# Antibody Fv designs against an Actinomycetes response regulator

Target, a response regulator from an Actinomycetes bacterium: MLYNSDEQKIVALVRDLLDASQLQVVFPKIEIINNAPDSALADFVIVNLEEFSDLIGEVRRLVPHAFILGYGPHGETEEAKKAAQAGADRVLPRSRFFRDPLSALARTT

Starting Fv, with the heavy and light chains each numbered sequentially: VH: QVQLQQSGPDVVRPGVSVKISCKGSGYTFTDYFIHWVKQSHAKSLEWIGVIYPRNGRTKYNQKFKGKAAITVDKSSSTAYLELARLTSEDSAIYYCASISYEDGDAYWGQGTSVTVSS VL: DIVLTQSPATLSVTPGDSVSLSCRASQTVFDYLHWYQQKSHESPRLLIKYASTLASGIPSRFSGSGSGTDFTLSINSVETEDFGMYFCQQAKNIPYTFGAGTKLELK

Predicted complex (target, then binder):
Amino acid sequence: MLYNSDEQKIVALVRDLLDASQLQVVFPKIEIINNAPDSALADFVIVNLEEFSDLIGEVRRLVPHAFILGYGPHGETEEAKKAAQAGADRVLPRSRFFRDPLSALARTT
Amino acid sequence: QVQLQQSGPDVVRPGVSVKISCKGSGYTFTDYFIHWVKQSHAKSLEWIGVIYPRNGRTKYNQKFKGKAAITVDKSSSTAYLELARLTSEDSAIYYCASISYEDGDAYWGQGTSVTVSS
Amino acid sequence: DIVLTQSPATLSVTPGDSVSLSCRASQTVFDYLHWYQQKSHESPRLLIKYASTLASGIPSRFSGSGSGTDFTLSINSVETEDFGMYFCQQAKNIPYTFGAGTKLELK
């Protein structure tokens, strides 16, 4: 499933103001949220792993159908494994994610 | 404790719309997903859609887009299902179900019979 | 849409028998598979949530197992109050879907 801003709801668990600003430029309809319940019925959920990695499990339960992407400061294998085990569909280093956020949300079912 | 009370049965003519209500009590309304399900006969359960009252978001079964509209009134802890342009195919029992986002427990209303007769 | 295939369609038993009901999904639903009981003229009642977790107030003679595509509802020592329809339901993908049900009836 490819992101389409006219038909799909995207939310981000992000507290960092610079990251939030960058996301809002790329995804004008993105909702920046700070708790798992606000992700309910979203189609795409972006998670800043430094800030909200502990919420991925709850988010997965709320949105079993959604694409969940986690991003972190480094491409660490252990952090990525924990996020994937918790329910993330994709994990990227922050620099890779912000280079092309649209392509990062492209699902390859 | 969690209780869902649905509106009474409707007998209507083809072409009209009906609005079914589902009033919840005994729980925090915004902590529960509200689903609607159609049952045409004992083995035919069809999911219509869901609303999450906390954020107002909905999802629909594509089969019911243009037929069904799900809304909530948070102040009265009531969910609504509106069915448009009724035909005999819409005759069924319609259930609301309240599902906790935290633990996944589900509670069902008693059902509302809709009969479309010419 | 994810198709849920339940078998058998009808299961005739004597009270005290132990039985298993099958639900097979057309693609993985992980553990987002729930089991419901529906008695004649009643609303569905949640028995098992997330494949294996007993719902509140449900007797321990009910249990669920499986993950992915193959799921089982087990009833250890059927009681007369257990007769009725049993449905599986997936909540992994929209639209959420139900199986056609297994009727549990007195032999």
């Amino acid at each position: 499933m490819l992101y389409n801003s006219d038909e799909q709801k995207i939310v981000a668990l992000v507290r960092d103001l610079l990251d939030a600003s960058q996301l809002q430029v790329v995804f004008p309809k993105i909702e920046i949220i700070n708790n798992a319940p606000d992700s309910a019925l979203a189609d795409f959920v972006i998670v800043n792993l430094e800030e909200f990695s502990d919420l991925i499990g709850e988010v997965r339960r709320l949105v079993p159908h959604a694409f969940i992407l986690g991003y972190g400061p480094h491409g660490e294998t252990e952090e990525a494994k924990k996020a994937a085990q918790a329910g993330a569909d994709r994990v990227l280093p922050r620099s890779r994610f912000f280079r092309d956020p649209l392509s990062a949300l492209a699902r390859t079912t | 404790q969690v209780q869902l009370q649905q509106s009474g049965p409707d007998v209507v003519r083809p072409g009209v719309s009906v609005k079914i209500s589902c009033k919840g009590s005994g729980y925090t309304f915004t902590d529960y997903f509200i689903h609607w399900v159609k049952q045409s006969h004992a083995k035919s359960l069809e999911w219509i859609g869901v609303i999450y009252p906390r954020n107002g978001r909905t999802k629909y079964n594509q089969k019911f887009k243009g037929k069904a509209a799900i809304t909530v009134d948070k102040s009265s802890s009531t969910a609504y299902l509106e069915l448009a342009r009724l035909t005999s195919e819409d005759s069924a029992i319609y259930y609301c179900a309240s599902i906790s986002y935290e633990d996944g427990d589900a509670y069902w209303g008693q059902g509302t019979s809709v009969t479309v007769s010419s | 849409d994810i198709v849920l295939t339940q078998s058998p369609a009808t299961l005739s038993v004597t009270p005290g028998d132990s039985v298993s009901l099958s639900c097979r999904a057309s693609q993985t639903v992980f553990d987002y598979l729930h089991w419901y009981q529906q008695k004649s003229h009643e609303s569905p009642r949640l028995l098992i949530k997330y494949a294996s977790t007993l719902a509140s107030g449900i007797p321990s003679r009910f249990s669920g197992s499986g993950s992915g595509t193959d799921f089982t509802l087990s009833i250890n020592s059927v009681e007369t109050e257990d007769f009725g329809m049993y449905f599986c339901q997936q909540a992994k993908n929209i639209p959420y879907t139900f199986g056609a049900g297994t009727k549990l009836e007195l032999k």

All structures and binding outcomes here are predictions from a modelled interface, not measurements.

## Round 1

Heavy N55→Y + R57→V + K59→H was predicted to weaken binding greatly relative to the starting design, the first parent. In that parent's CDR-H2, N55 hydrogen-bonded to the backbone of target A40. Heavy R57 bonded to the target backbone at D38 and A40 and formed a salt bridge with E31, while heavy K59 paired with target D43. The variant had no reliable pose, plausibly because valine and histidine could not replace these long, charged side chains.

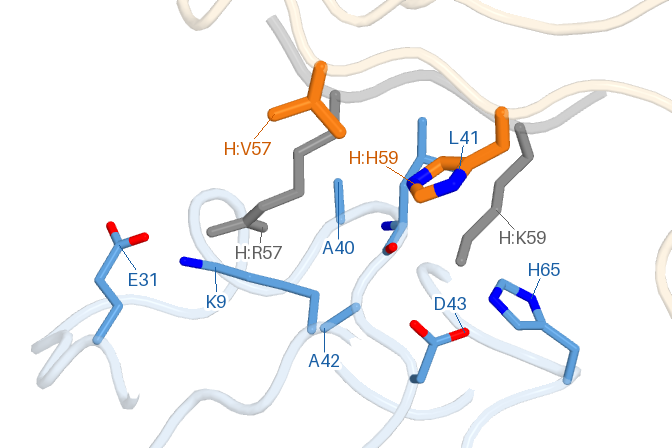
Heavy R57→V + K59→H overlaid on the parent's pose near target E31, L41 and D43, with old side chains gray, new ones orange and target residues blue. Only one of the repeated predictions is pictured each time, with dashes for its possible hydrogen bonds; the text counts only contacts that most of the models share.

## Round 2

With heavy I51→F + R57→Y + light K92→L, the modelled interaction became much weaker. Heavy I51 had only grazed target L41, whereas light K92 in CDR-L3 had rested on target P64 and hydrogen-bonded to its backbone. Leucine has no side-chain donor, and tyrosine at heavy 57 lacks the charge to pair with target E31. Either loss could have mattered, but the model settled on no dependable pose.

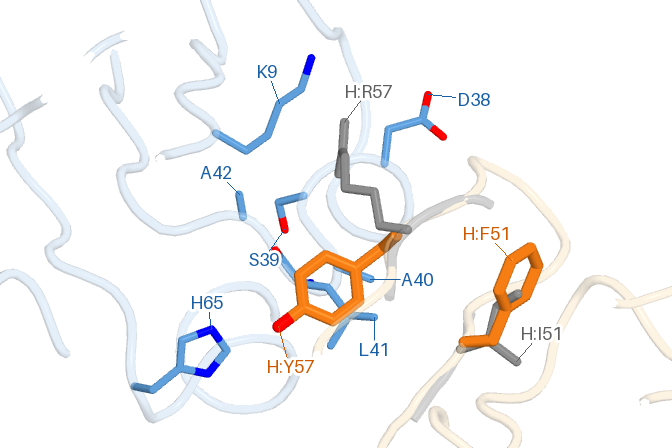
Heavy R57→Y + I51→F overlaid on the parent's pose near target K9, D38, A40 and L41.

## Round 3

Heavy F33→I + N55→Y + light A91→G was far less likely to bind, by the model, and its placement was uncertain. Heavy F33 in CDR-H1 had covered a hydrophobic patch formed by target A40, L41 and L62, which the shorter isoleucine may not span. Heavy N55 also lost the amide that bonded to target A40. Light A91 had been marginal, just brushing target P64.

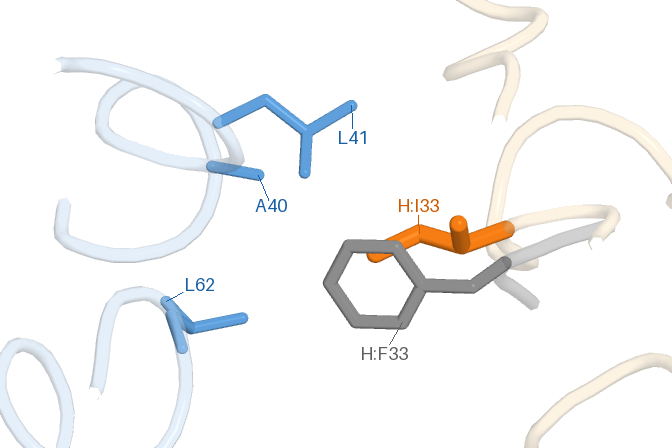
Heavy F33→I overlaid on the parent's pose beside target A40, L41 and L62.

## Round 4

Predicted binding fell sharply with heavy F33→R + Y52→L + light K92→N. Both heavy-chain rings had lain against target A40 and L41. One was exchanged for a charge, probably costly on a nonpolar surface, and the other for a smaller aliphatic group. Asparagine at light 92 also had less reach toward target P64. No trustworthy pose emerged.

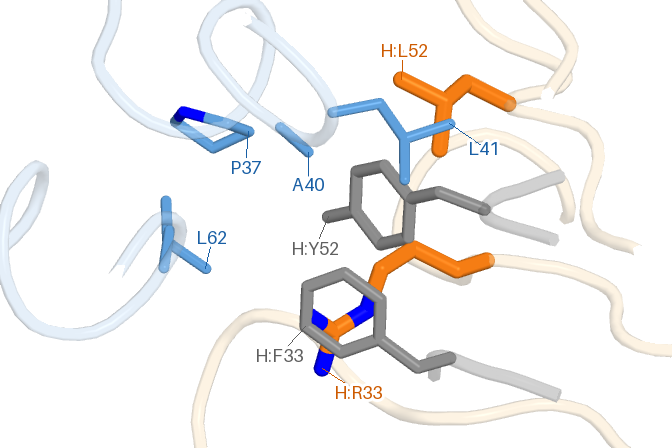
Heavy Y52→L + F33→R with target P37, A40, L41 and L62.

## Round 5

Heavy Y52→R + light Y32→F + Y96→P made the modelled interaction far weaker and left the pose unresolved. Arginine put a charge where heavy Y52 had covered target A40 and L41. Light Y32 in CDR-L1 had touched target R60 and P64 and hydrogen-bonded to the R60 backbone, a bond phenylalanine's ring cannot make. Light Y96 had scarcely reached target H65, though proline could have distorted CDR-L3. These effects could not be separated.

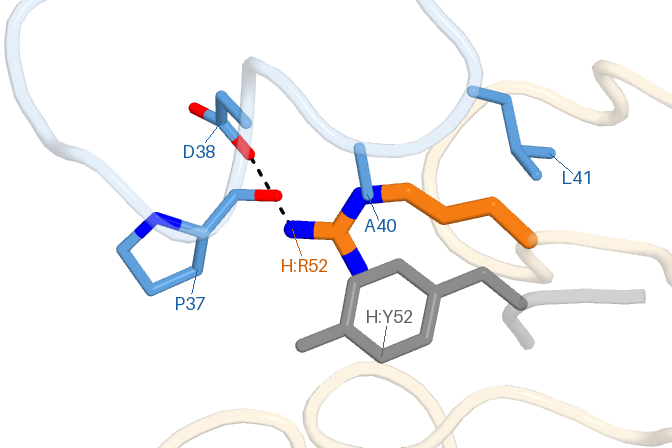
Heavy Y52→R near target P37, D38, A40 and L41.

## Round 6

The model rated heavy F33→Y + light Y32→W + I94→K less likely to bind. The mutations added a hydroxyl at the hydrophobic patch, enlarged the ring beside target P64, and replaced a nonpolar contact on target H65 with a charge. The decline was milder than in earlier rounds, perhaps because both aromatic positions stayed aromatic, but the pose was still unreliable.

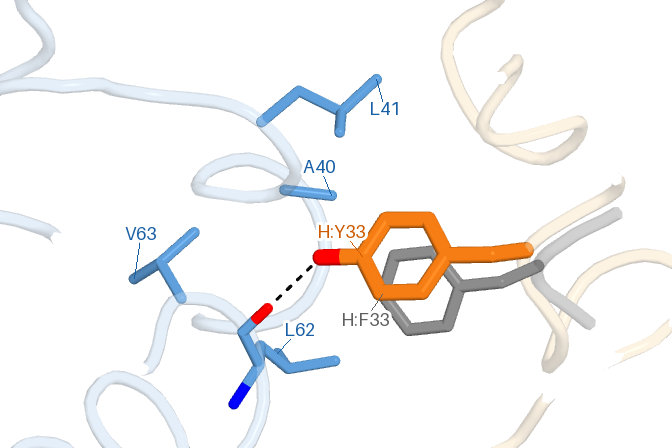
Heavy F33→Y beside target A40, L41, L62 and V63.

## Round 7

Heavy V50→A + light Y32→R + Y96→S was predicted to weaken binding substantially. Alanine shortened a side chain that had pressed against target L41, and serine replaced a peripheral ring near target H65. Arginine at light 32 brought positive charge toward target R60 and R61. Repulsion and poorer packing were reasonable suspects, with no firm pose to confirm them.

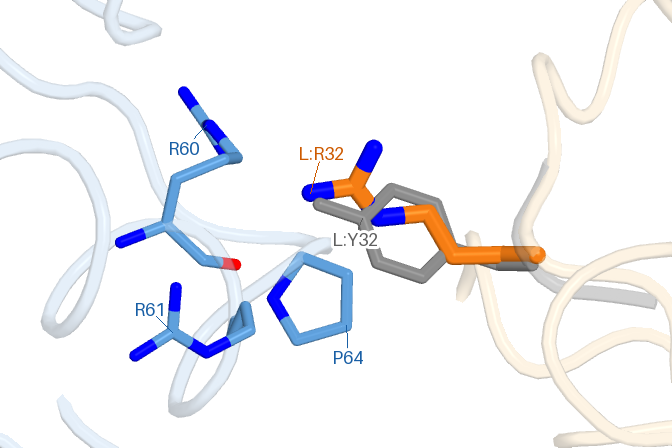
Light Y32→R overlaid on the parent's pose near target R60, R61 and P64.

## Round 8

After heavy R57→W + light K92→Q + N93→S, the modelled interaction was much weaker, with no convincing pose. Heavy R57 had lain near the like-charged target K9, but any relief from removing that charge did not rescue this variant. Tryptophan could not reproduce the salt bridge to target E31. Light K92 lost its charge beside target P64, while light N93 had hardly touched target H65.

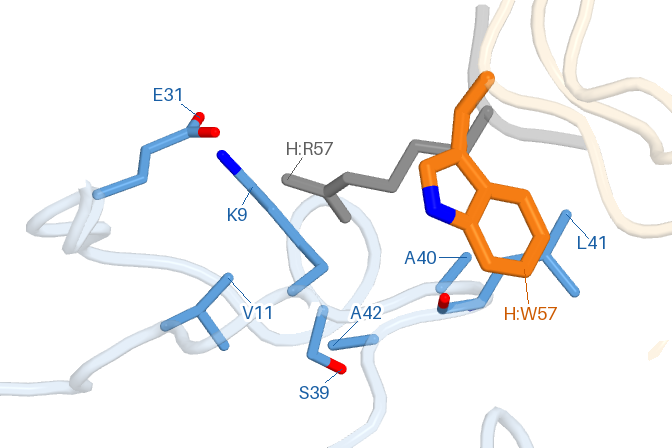
Heavy R57→W overlaid on the parent's pose near target K9, E31, A40 and L41.

## Round 9

Heavy R54→E + light Y32→F + K92→F left the Fv far less likely to bind, by the model. Heavy R54 had rested on target P37 and formed a salt bridge with D38, so glutamate probably turned attraction into repulsion. Both light-chain mutations removed side-chain donors near the backbone of target R60 and P64. The variant could not be placed with confidence.

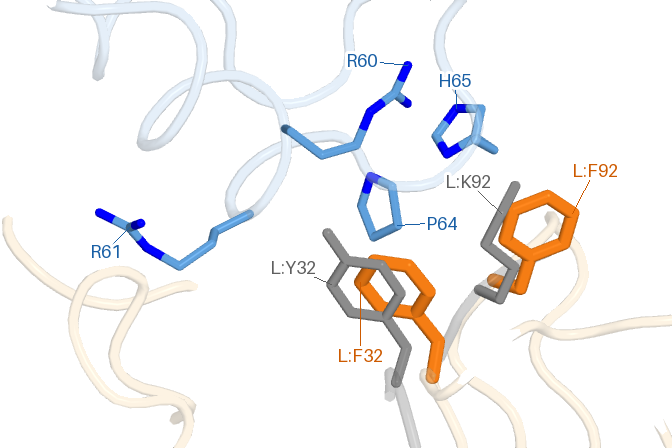
Light Y32→F + K92→F with target R60, R61, P64 and H65.

## Round 10

A large loss of predicted binding followed heavy F33→L + V50→L + light Y96→F. Heavy F33 and V50 had both contacted target L41, and light Y96 had sat at the edge of the site. Although the new residues were all hydrophobic, the pose became uncertain. This suggested that shape around L41 mattered as well as hydrophobicity.

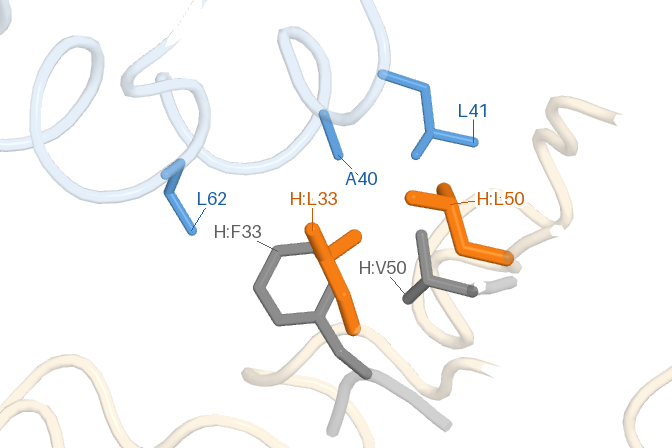
Heavy F33→L + V50→L with target A40, L41 and L62.

## Round 11

Heavy Y52→F + R54→K + light I94→F was predicted to strengthen binding, and the variant became the parent. Heavy F52 retained the packing on target A40 and L41, so the hydroxyl appeared dispensable. Heavy K54 kept the salt bridge to target D38 but no longer rested on P37. Light F94 met target H65 as isoleucine had, while light Y32 lost its packing on target R60.

A less polar ring at heavy 52 or a broader surface against H65 may have helped, but the contacts did not single out a cause.

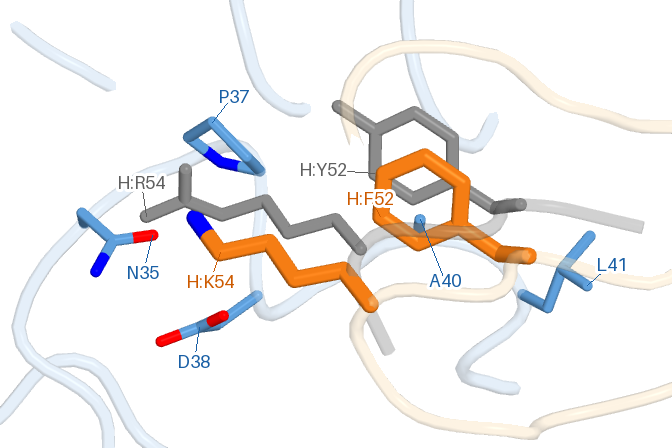
Heavy Y52→F + R54→K beside target P37, D38, A40 and L41.

## Round 12

Against the new parent, heavy F33→R + T58→L + Y101→E gave a much weaker modelled interaction and no reliable pose. Heavy Y101 in CDR-H3 had lain across target P37 and L62, adjoining the patch under heavy F33. Replacing both rings with charges probably stripped the cover from this nonpolar surface. Heavy T58 had made only glancing contact with target L41.

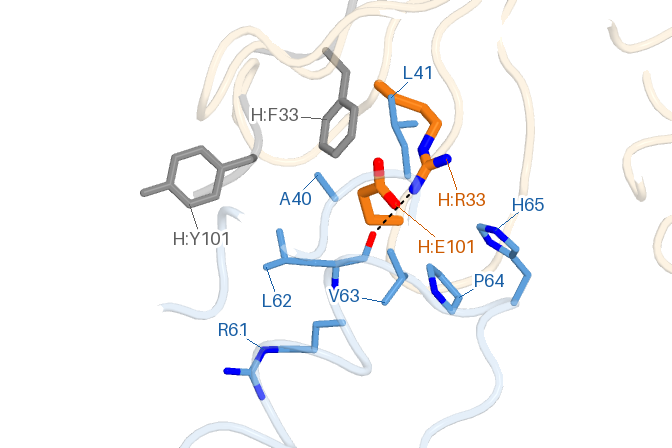
Heavy F33→R + Y101→E near target A40, L41, R61 and L62.

## Round 13

Heavy K59→R + light Y50→R + A91→I was far less likely to bind, by the model. Heavy R59 kept the contacts with target L41 and D43 and added a hydrogen bond to the L41 backbone. Heavy K54 also gained packing on target P37. However, light R50 made no steady contact where tyrosine had brushed target R61, and light I91 grazed target H65 instead of P64.

Light K92 lost both its packing and its hydrogen bond at target P64, and heavy Y101 left target P37. Charge repulsion or crowding in the light chain may have shifted the interface, outweighing the local gains.

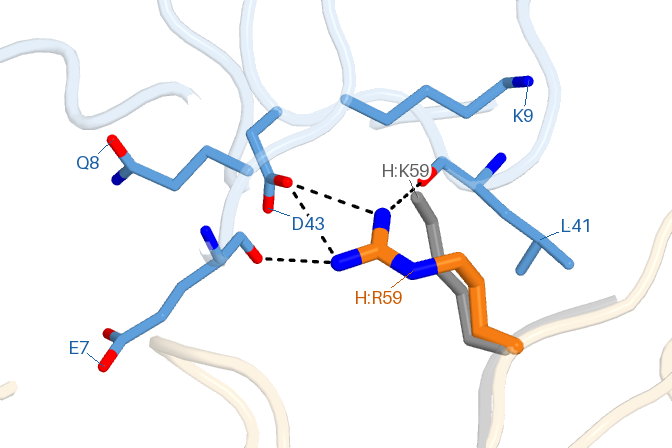
Heavy K59→R near target K9, L41 and D43, with the parent overlaid on the variant's pose.

## Round 14

With light Y32→F + Y96→Q, the modelled interaction grew stronger, and both mutations were carried forward. Light 32 packed on target P64 before and after, and light 96 had no steady target contact in either form, so the contacts did not explain the gain. Y32→F had also appeared in rounds 5 and 9, where its companion mutations or the earlier parent may have accounted for the losses.

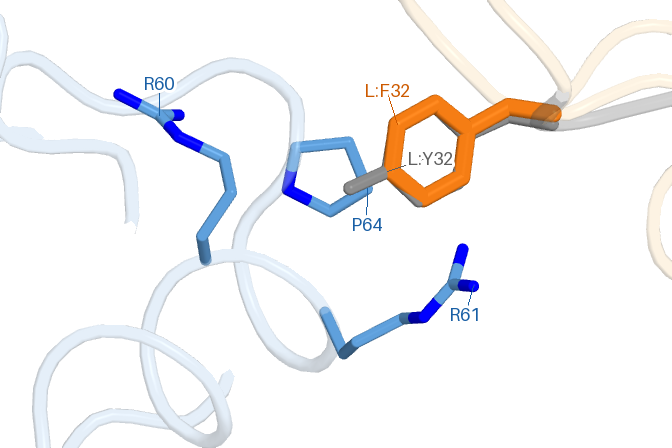
Light Y32→F beside target R60, R61 and P64.

## Round 15

Heavy F52→M + K54→L + K59→W was predicted to weaken binding severely. Heavy M52 still reached target A40 and L41. Heavy L54 gained packing on target P37 but gave up the salt bridge to D38. Heavy W59 traded its salt bridge with target D43 for a hydrogen bond and lost contact with L41. The missing charge pairs were the likeliest cause, though loss of the ring could have contributed.

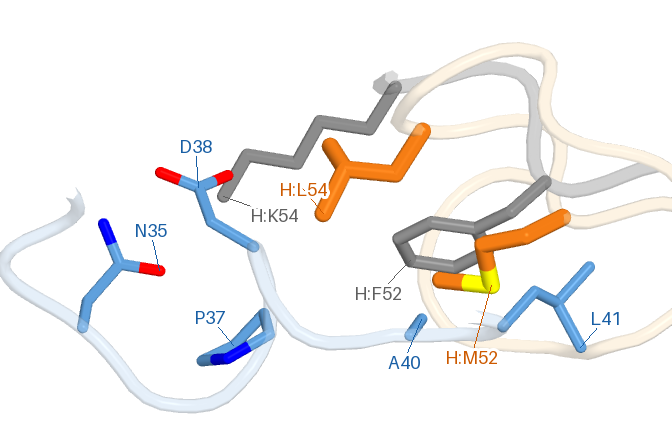
Heavy F52→M + K54→L with target P37, D38, A40 and L41.

## Round 16

The model found heavy G56→L + E102→K + light N93→D more likely to bind, making this variant the parent. Neither heavy position held a steady target contact before or after, and light 93 still only skimmed target H65. Altered loop conformation or longer-range electrostatics were possible reasons, but no direct contact accounted for the improvement.

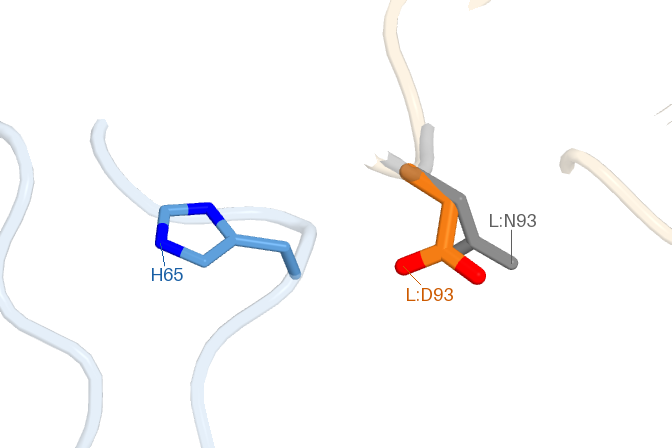
Light N93→D beside target H65.

## Round 17

Heavy Y101→F + light F32→K made the modelled interaction much weaker. Heavy F101 preserved the packing on target P37 and L62. Light K32 still touched target P64 but lost the contact that the parent's ring made with R61. Target R61 also lost its salt bridge with light D31 and its packing with light Y50, and light K92 no longer hydrogen-bonded to target P64. This pattern pointed to lysine being repelled near R61, although that mutation was not tested alone.

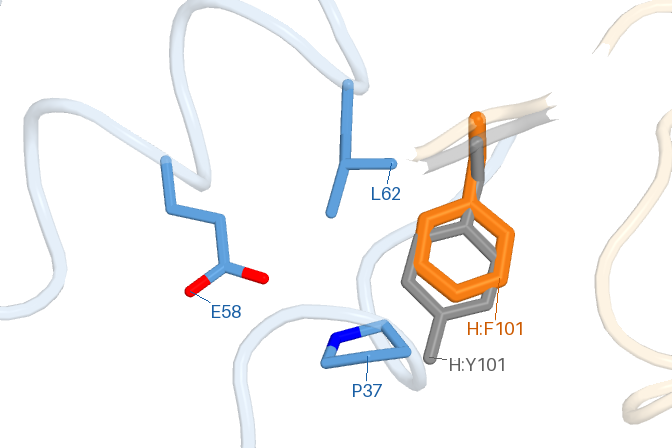
Heavy Y101→F near target P37, E58 and L62.

## The final design

The best design came from round 16. It carried heavy Y52→F + R54→K + G56→L + E102→K and light Y32→F + N93→D + I94→F + Y96→Q. It was predicted to bind far more strongly than the starting Fv, with a confidently modelled interface.

Final sequence: VH: QVQLQQSGPDVVRPGVSVKISCKGSGYTFTDYFIHWVKQSHAKSLEWIGVIFPKNLRTKYNQKFKGKAAITVDKSSSTAYLELARLTSEDSAIYYCASISYKDGDAYWGQGTSVTVSS VL: DIVLTQSPATLSVTPGDSVSLSCRASQTVFDFLHWYQQKSHESPRLLIKYASTLASGIPSRFSGSGSGTDFTLSINSVETEDFGMYFCQQAKDFPQTFGAGTKLELK

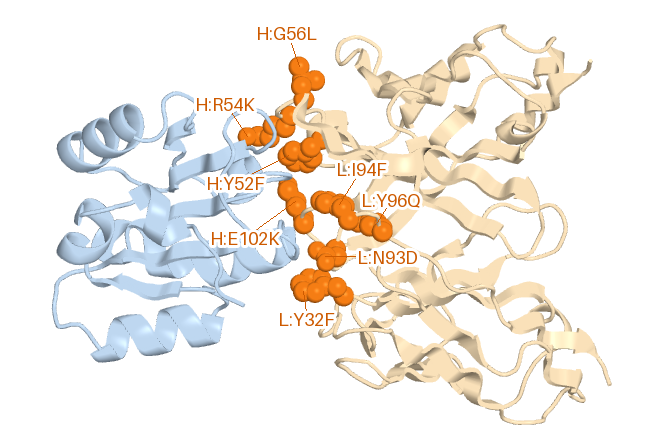
The final complex, with the target pale blue, the binder pale orange and side chains that differ from the start shown as orange spheres.

## What this target wants from a binder

Mutations always came in groups, so preferences at single positions remain inferences. The predictions favored nonpolar cover over target P37, A40, L41 and L62, supplied by aromatic rings at heavy 33, 52 and 101 and valine at heavy 50. Variants with charged or aliphatic replacements for those rings all had weaker predicted binding.

Around that patch, the model favored positive CDR-H2 side chains facing the target's acids: lysine or arginine at heavy 54 for D38, heavy R57 for E31 and heavy K59 for D43. Heavy N55 and R57 also supplied hydrogen bonds to the target backbone.

On the light chain, the favored arrangement placed F32 against target R61 and P64, with light D31 and Y50 also engaging R61. Light K92 bonded to the backbone of target P64 and H65, and light F94 rested on H65. The predictions argued against placing positive charge at light 32 or 50, giving up the CDR-H2 salt bridges, or reshaping the close packing around target L41.